A minibinder for a Clp protease subunit

The surface covered by this binder was a largely hydrophobic patch, formed by a short helix and neighbouring strands and bordered by more polar loops. It belonged to the proteolytic subunit of the ATP-dependent Clp protease from Taxaceae, the yew family. The binder, 72 residues long, lay across it with its first and third helices.

Target sequence: MVADPTIPKVPFEVPSEEEPTWVEVFYRLFRGRILFLGKPLDDESADAILKSMVYLNQENPTQNLYLFTHCRGGGMASGVAIYDFMQYLTGEVITIGVGLNASMGAFILHGGTRGKRAITPNGRMMIHQPYLSSYDDEEEEEEDDDDPDFKFEDPGFEAFYLRYLRQYITNMYVETSGTDYDTIHSLMERDHYLDPHTSVNLGLVDQVGTFGLWPPPKEDEGDEDYEEYEYYEDYEDDEPFDDNW

Starting binder sequence: DPSEKVQDALGDIMPDIMALVEEGGDEEELEKFLEEENLDDLSPEEREELTEEARETFEVIKAVIKHIRKEQ

Modelled complex:
């Protein structure tokens, strides 16, 4: 598989003479069907995630994919492309948000398989999605240019496309969260940092914490249970994750 | 609400957190890293916020790495 200009420069690039430790970690994750979106989205990082998803789906179309996110956003077209492909995948996509996931990062986190979307206890979601740096505000207050109600002959193609994408994102949130349009629209117009409880109540994710979603269920392997048993017993009743003191 | 500076810093140090997990570091080593990291733009309150966020991220990545290692 050739991945020419689509390879991200930092998390997915491997220098020919030098291999930073975090790059090795990333490849180790990938072999386990785990993707980590830990940087803002651009064309290169989005293409790398998409190609990884395509490869993993072709390798085993029925196995689940795990997507951990810490992403403050990025290009709207890039985020929508990832979201759309996540809906296309044959297996389920478990999404787990760590830290802040904002704008297109929040949308990707939300795009996991229904019932399989989680946020960590200290995580936050912000679904605000600006598309033209307050373009809407300027149109409401001023018409000094000429006709802001253009027939799409004068608005740049980019501006029209971004408006379309924003409406699409809004529709998807409404459709898959169970929260009404007015609430979703309001949250998308302002910086509202939602705590995990609120994010679940709004249907943006399904649970706080990873119980039941991580680690992946084992196939029928009795002998592996001893090693996994020892590991998971240290995983004990108290969430090391949430309420550790 | 979350400081933009804190979230940017968390993103910038994410590769270092991953490397620390791979090298077998613990929470004390993480906190030492955070104190030594040149994050001069952060107030003491913001540094505390970053430390809390980084600790949670560290535990998530550690759990994932442990799982992957057992599968190999």
């Amino acid at each position: 598989m050739v991945a020419d200009p689509t390879i991200p420069k930092v998390p997915f690039e491997v220098p020919s003479e030098e291999e930073p430790t975090w790059v090795e970690v990333f490849y180790r994750l990938f072999r386990g069907r785990i993707l980590f979106l830990g940087k803002p989205l651009d064309d290169e990082s989005a293409d790398a995630i998409l190609k990884s998803m395509v490869y993993l789906n072709q390798e085993n179309p029925t196995q689940n994919l795990y997507l951990f996110t810490h992403c403050r956003g990025g290009g709207m077209a890039s985020g929508v492309a990832i979201y759309d492909f996540m809906q296309y995948l044959t297996g389920e996509v478990i999404t787990i948000g760590v830290g802040l996931n904002a704008s297109m990062g929040a949308f990707i986190l939300h795009g996991g398989t229904r019932g399989k979307r989680a946020i960590t206890p200290n995580g936050r979601m912000m679904i605000h999605q600006p598309y033209l740096s307050s373009y809407d505000d300027e149109e409401e207050e001023e018409e000094d240019d000429d006709d802001p109600d253009f027939k799409f002959e004068d608005p740049g193609f980019e501006a029209f496309y971004l408006r379309y994408l924003r409406q699409y994102i809004t529709n998807m949130y409404v459709e898959t969260s169970g929260t009404d349009y007015d609430t979703i629209h309001s949250l998308m117009e302002r910086d509202h940092y939602l705590d995990p409880h609120t994010s679940v109540n709004l249907g943006l994710v399904d649970q706080v914490g990873t119980f039941g979603l991580w680690p992946p269920p084992k196939e029928d392997e009795g002998d592996e249970d001893y090693e996994e048993y020892e590991y998971y017993e240290d995983y004990e009743d108290d969430e090391p994750f949430d309420d550790n003191w | 609400d979350p400081s933009e500076k804190v979230q940017d810093a968390l993103g910038d140090i994410m590769p270092d957190i991953m490397a620390l997990v791979e090298e077998g570091g613990d929470e004390e080593e993480l906190e030492k890293f955070l104190e030594e990291e040149n994050l001069d733009d952060l107030s003491p309150e913001e540094r505390e916020e970053l430390t809390e966020e980084a600790r949670e991220t560290f535990e998530v990545i550690k759990a994932v790495i442990k799982h992957i290692r057992k599968e190999q």

All structures and outcomes here are computational predictions, and none has been checked by experiment. Each mutant carried one change and was compared with the template, meaning the best design up to that point.

The first mutant had leucine in place of Gln7, in the binder's first helix, and the result was a predicted loss. The glutamine had rested against the target's Leu100 and made a hydrogen bond to its backbone. Leucine cannot make that bond, which may be why the mutant had no reliable binding pose.

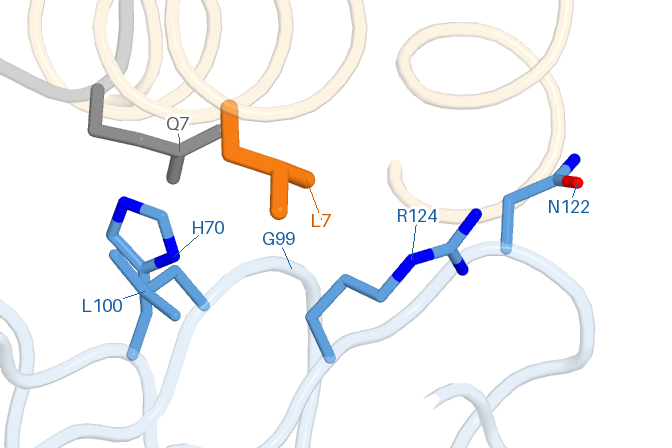
Leucine in place of Gln7 near the target's His70, Gly99 and Leu100, with the old side chain gray, the new one orange and target residues blue. Dashes in these pictures mark polar contacts in a single prediction; some don't hold up in repeat predictions, and the text doesn't count them.

Arginine in place of Gly11, a turn further along, brought a predicted loss. The glycine had only grazed the target's Gly38 and His70, and with arginine the complex became uncertain. A long, positive side chain may have lacked room there, or been repelled by the target's nearby Arg72.

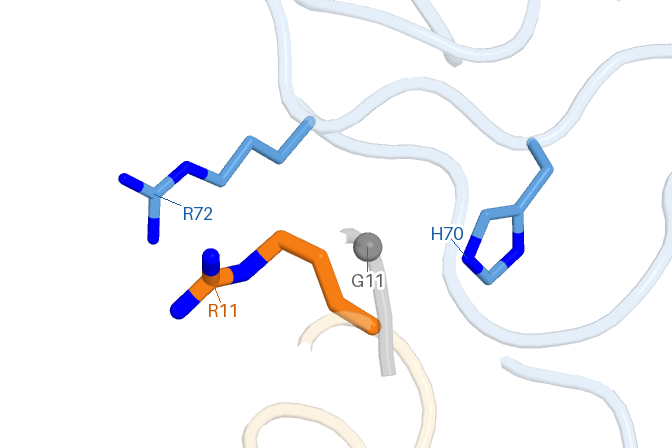
Arginine in place of Gly11, with the target's His70 and Arg72.

In the third helix, isoleucine in place of Ala63 was predicted to be a loss. Alanine had made only glancing contact with the target's Trp214. A larger hydrophobic group might seem a good partner for that ring, but no dependable pose emerged, and the contacts do not say why.

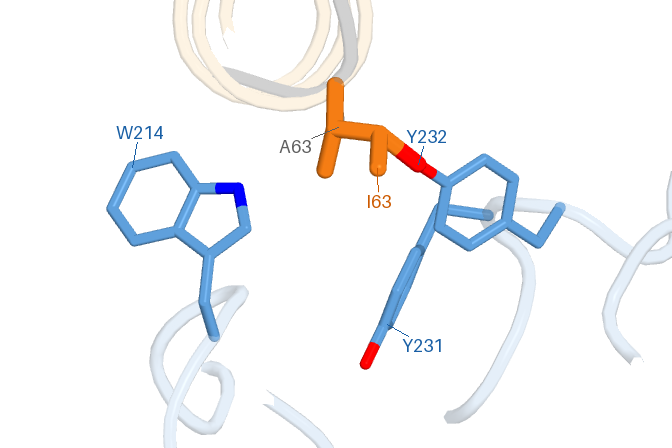
Isoleucine in place of Ala63, with the target's Trp214, Tyr231 and Tyr232.

A predicted loss followed from putting arginine in place of Ile61. The isoleucine had lain against the target's Phe36, within the hydrophobic patch, and the mutant could not be placed with confidence. Burying a charge without a partner is costly, and that was the likely trouble.

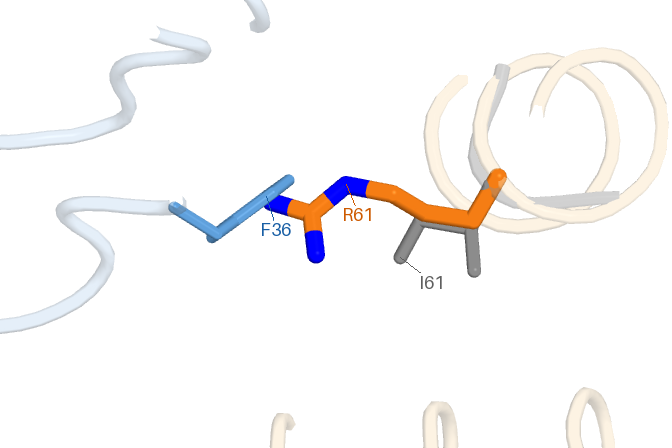
Arginine in place of Ile61, laid onto the earlier design's pose beside the target's Phe36.

Glutamate in place of His67 came out as a predicted loss. The histidine, late in the third helix, had nestled against the target's Trp214, Pro215 and Pro216, whereas the glutamate left the binder's position in doubt. A flat ring probably suited those neighbours better than a negative charge, especially beside the target's acidic tail.

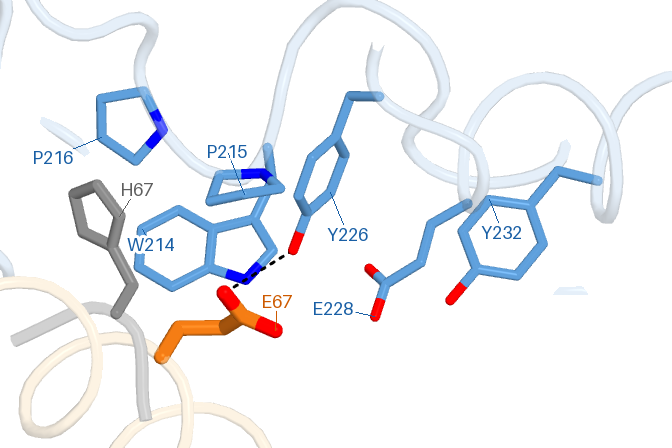
Glutamate in place of His67, with the target's Trp214, Pro215 and Pro216.

With lysine in place of Glu56, the prediction was a loss. From the third helix, the glutamate had reached the target loop of Thr120, Pro121 and Asn122, hydrogen bonding to Thr120 and to the Asn122 backbone. Lysine's side chain donates hydrogen bonds but cannot accept them, a plausible reason that the mutant found no settled pose.

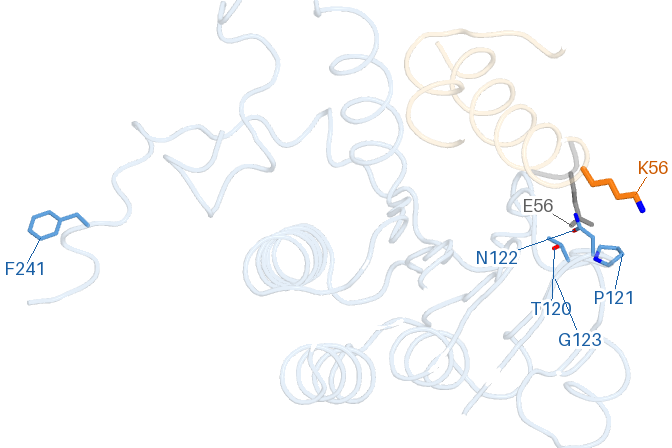
Lysine in place of Glu56, with the target's Thr120, Pro121 and Asn122.

Asparagine in place of Glu56 also gave a predicted loss. It can accept hydrogen bonds, but it is neutral and a carbon shorter, so it may have failed to reach the loop or to hold it as firmly. The modelled complex was again unreliable.

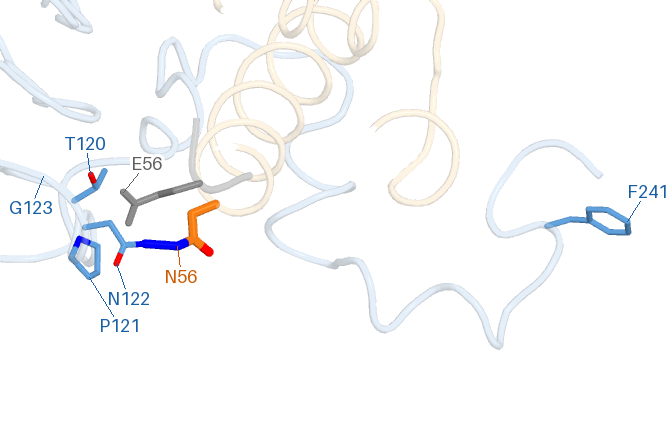
Asparagine in place of Glu56, beside the target loop from Thr120 to Gly123.

Back in the first helix, alanine in place of Pro15 registered a predicted loss. The proline had sat against the target's Trp22, and the alanine mutant had no trustworthy pose. Alanine usually suits a helix better than proline, but its small side chain perhaps offered the target too little surface.

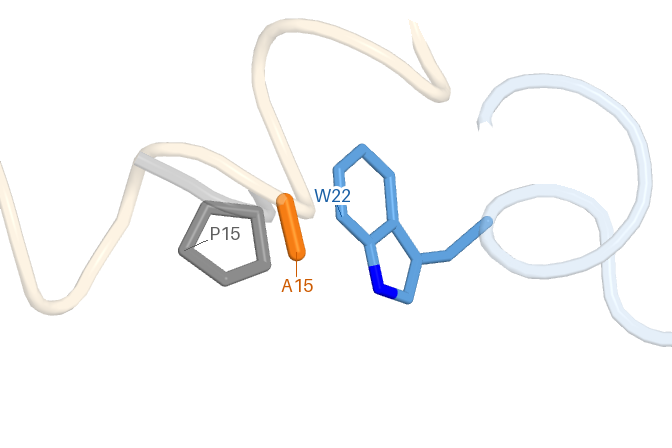
Alanine in place of Pro15, with the target's Trp22.

The mutant with glutamine in place of Glu22 showed a predicted loss. Near the end of the first helix, the glutamate had touched the target's Thr21 and Val25 and formed a salt bridge with Arg28, despite lying close to the like-charged Glu24. Without the charge, the pose became doubtful, suggesting that the salt bridge outweighed the repulsion.

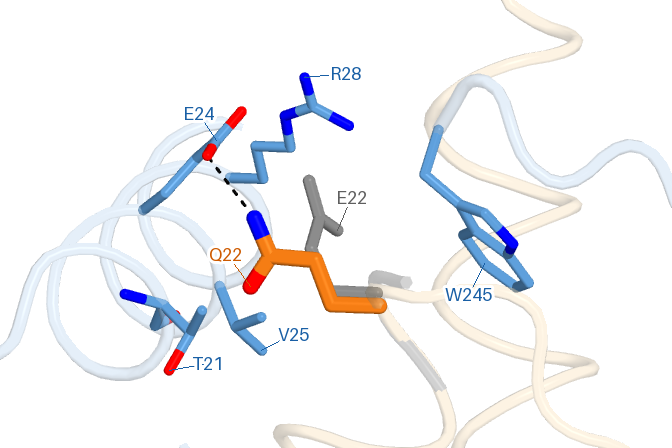
Glutamine in place of Glu22, with the target's Thr21, Glu24, Val25 and Arg28.

Methionine in place of Glu56 led to a predicted loss. It had the length to reach the target's Thr120 and Asn122 but little capacity for hydrogen bonding, and no convincing pose appeared. Together with lysine and asparagine, it suggested that this loop favoured both the reach and the carboxylate of glutamate.

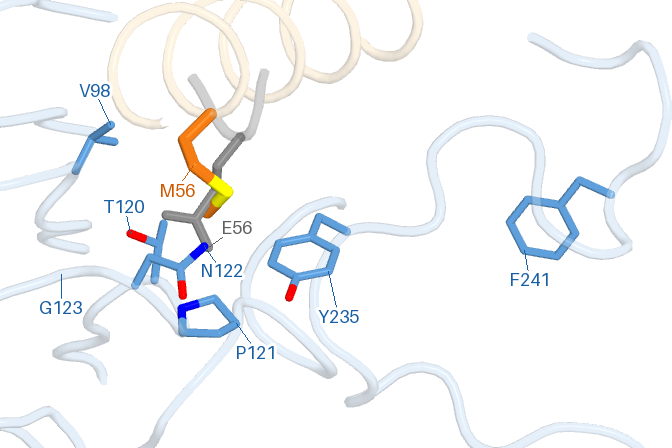
Methionine in place of Glu56, with the target's Val98, Thr120, Pro121 and Asn122.

Phenylalanine in place of Val64 produced a predicted loss. The valine, on the third helix, had been tucked among the target's Leu29, Ile34, Phe68 and Trp214. The mutant's placement was uncertain, probably because the ring was too large for a space that valine already filled.

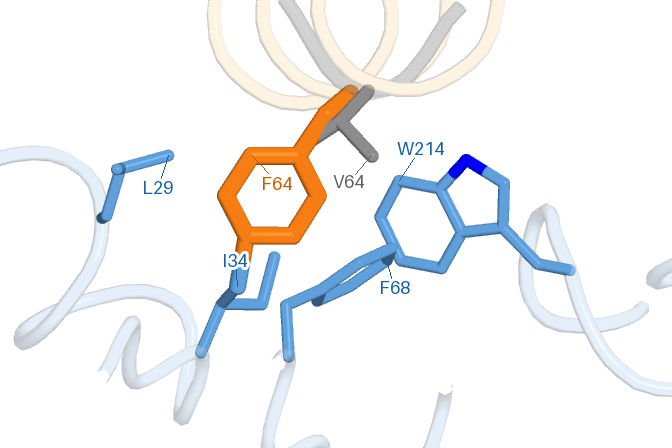
Phenylalanine in place of Val64, with the target's Leu29, Ile34, Phe68 and Trp214.

For glutamine in place of Glu52, early in the third helix, a loss was predicted. The glutamate had simply leaned on the target's Asn122, with no salt bridge to give up. That contact does not explain why so mild a change left the pose unresolved.

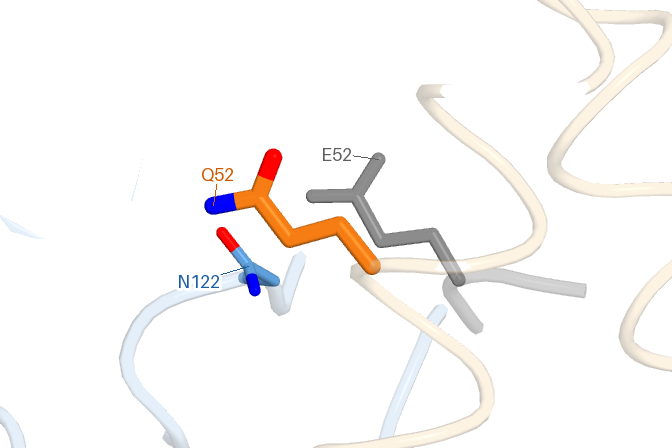
Glutamine in place of Glu52, with the target's Asn122.

Valine in place of Ile68 gave a large predicted gain. Near the end of the third helix, the isoleucine had pressed against the target's Arg28 and Ile34. Valine kept the contact with Ile34 and met Gly32 instead of Arg28. Being one carbon smaller, it may have let the helix settle closer while remaining hydrophobic. This mutant became the template.

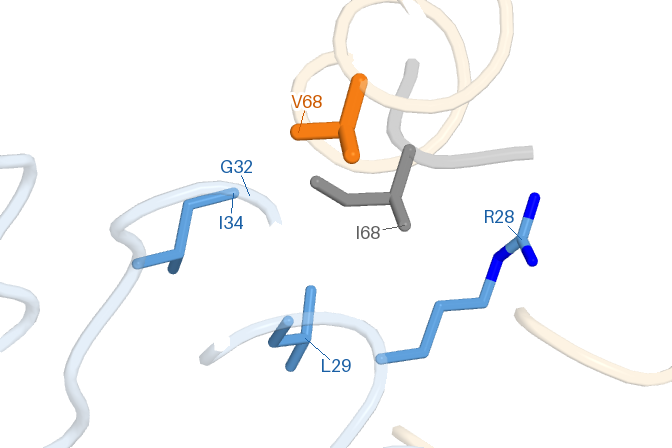
Valine in place of Ile68, with the target's Arg28, Leu29, Gly32 and Ile34.

Tyrosine in place of Lys70 caused a large predicted loss. The lysine, near the binder's C-terminus, had lain against Asp225 in the target's acidic tail, and the tyrosine mutant could not be positioned reliably. A positive charge may have suited those surroundings, although no salt bridge had been seen.

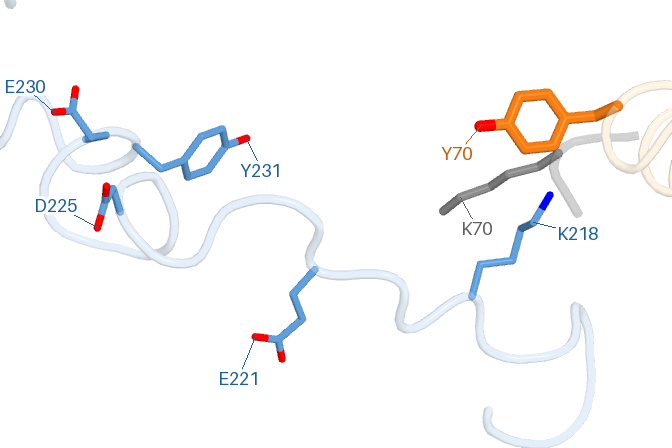
Tyrosine in place of Lys70, with the target's Glu221, Asp225 and Glu230.

The change to phenylalanine in place of Met18 yielded a large predicted gain. In the template, this first-helix methionine only brushed the target's Val25 and Leu29. The ring fitted against Phe26, Leu29, Phe36 and Phe68, apparently filling an aromatic hollow that methionine had left open. Phe18 joined Val68 in the template.

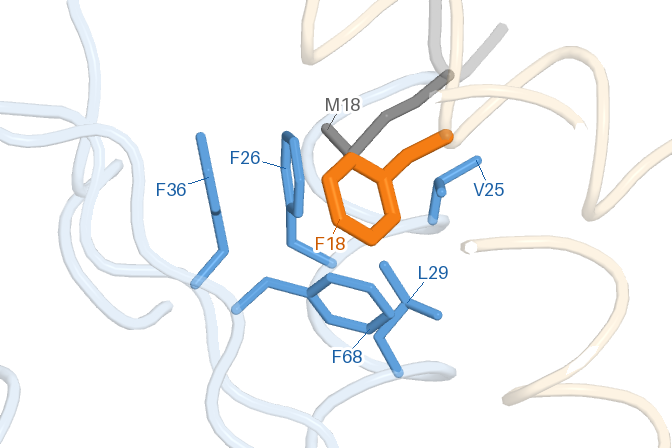
Phenylalanine in place of Met18, with the target's Phe26, Leu29, Phe36 and Phe68.

Tryptophan in place of Glu71, at the end of the third helix, resulted in a large predicted loss. The glutamate had made a hydrogen bond with the target's Tyr66, and with tryptophan there was no credible pose. Both the missing acceptor and the added bulk could have contributed.

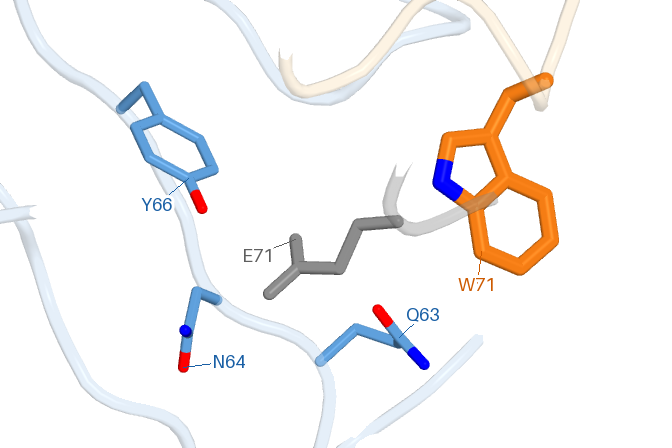
Tryptophan in place of Glu71, laid onto the earlier design's pose near the target's Gln63, Asn64 and Tyr66.

With tyrosine in place of Pro15, the outcome was a predicted gain. In this template the proline rested on the target's Phe26. Tyrosine kept that contact and also reached Ile7, Pro8, Val25 and Phe36. The pose shifted: the binder's Ala19, Glu22 and Glu23 gained contacts with the target's Pro8, Arg28 and Val10, respectively, while the binder's Met14 left the target's His70. Given the earlier alanine result, broad hydrophobic coverage seemed to be what helped here. Tyr15 was carried into the template.

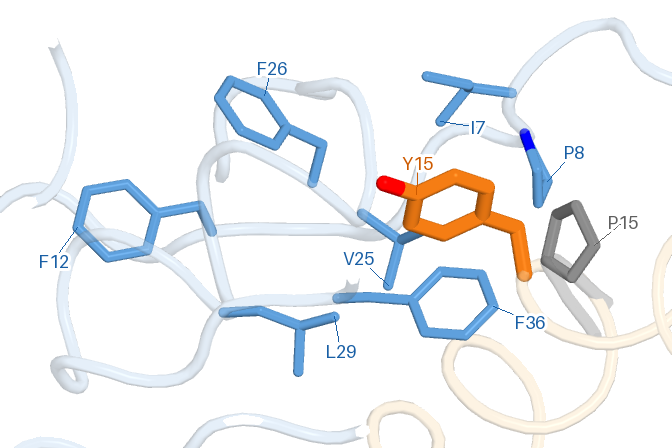
Tyrosine in place of Pro15, with the target's Ile7, Pro8, Val25, Phe26 and Phe36.

Arginine in place of Ala63 made essentially no predicted difference. Alanine now sat against the target's Thr210, while arginine only skimmed Thr210, Trp214, Asp225 and Glu227. The binder's Gln72 also lost its hydrogen bond to the backbone of the target's Gly32. Neither this change nor the earlier isoleucine suggested that added size was useful here, and the template kept its alanine.

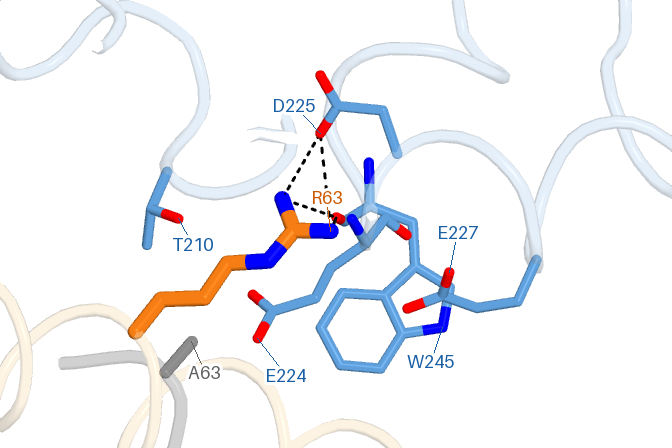
Arginine in place of Ala63, with the target's Thr210, Glu224, Asp225 and Glu227.

The best design overall therefore combined Tyr15, Phe18 and Val68. It represented a large predicted gain over the start, and its interface was modelled with confidence.

Final binder sequence: DPSEKVQDALGDIMYDIFALVEEGGDEEELEKFLEEENLDDLSPEEREELTEEARETFEVIKAVIKHVRKEQ

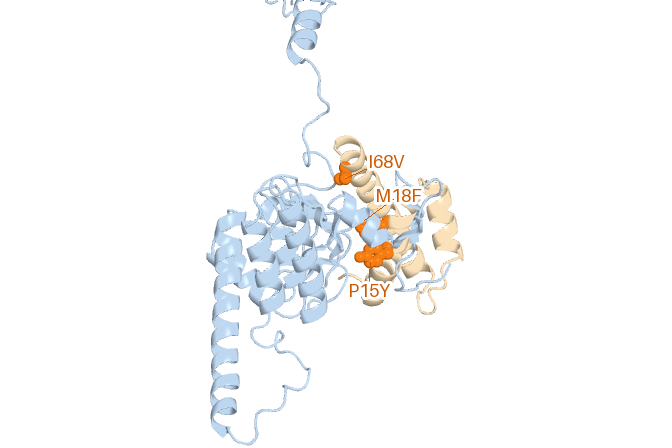
The whole final complex, with the target pale blue, the binder pale orange and the side chains that differ from the start as orange spheres.

For this target, the predictions favoured aromatic side chains at binder positions 15 and 18, covering the hydrophobic patch around the target's Phe26, Leu29, Phe36 and Phe68. On the third helix they favoured compact hydrophobic residues: isoleucine at 61 and valine at 64 and 68, facing the target's Ile34, Tyr66 and Phe68. Alanine was enough at 63, and histidine suited 67, beside the target's Trp214.

Around that core, the predictions favoured keeping the polar partners: the binder's Gln7 for the backbone of the target's Leu100, Glu22 for Arg28, Glu56 for the loop around Asn122, and Glu71 for Tyr66. Gly11, Glu52 and Lys70 were also best left alone, for less clear reasons. The changes to avoid were those that put a charge against the hydrophobic patch, added bulk where the fit was already close, or removed a hydrogen bond or salt bridge at the rim.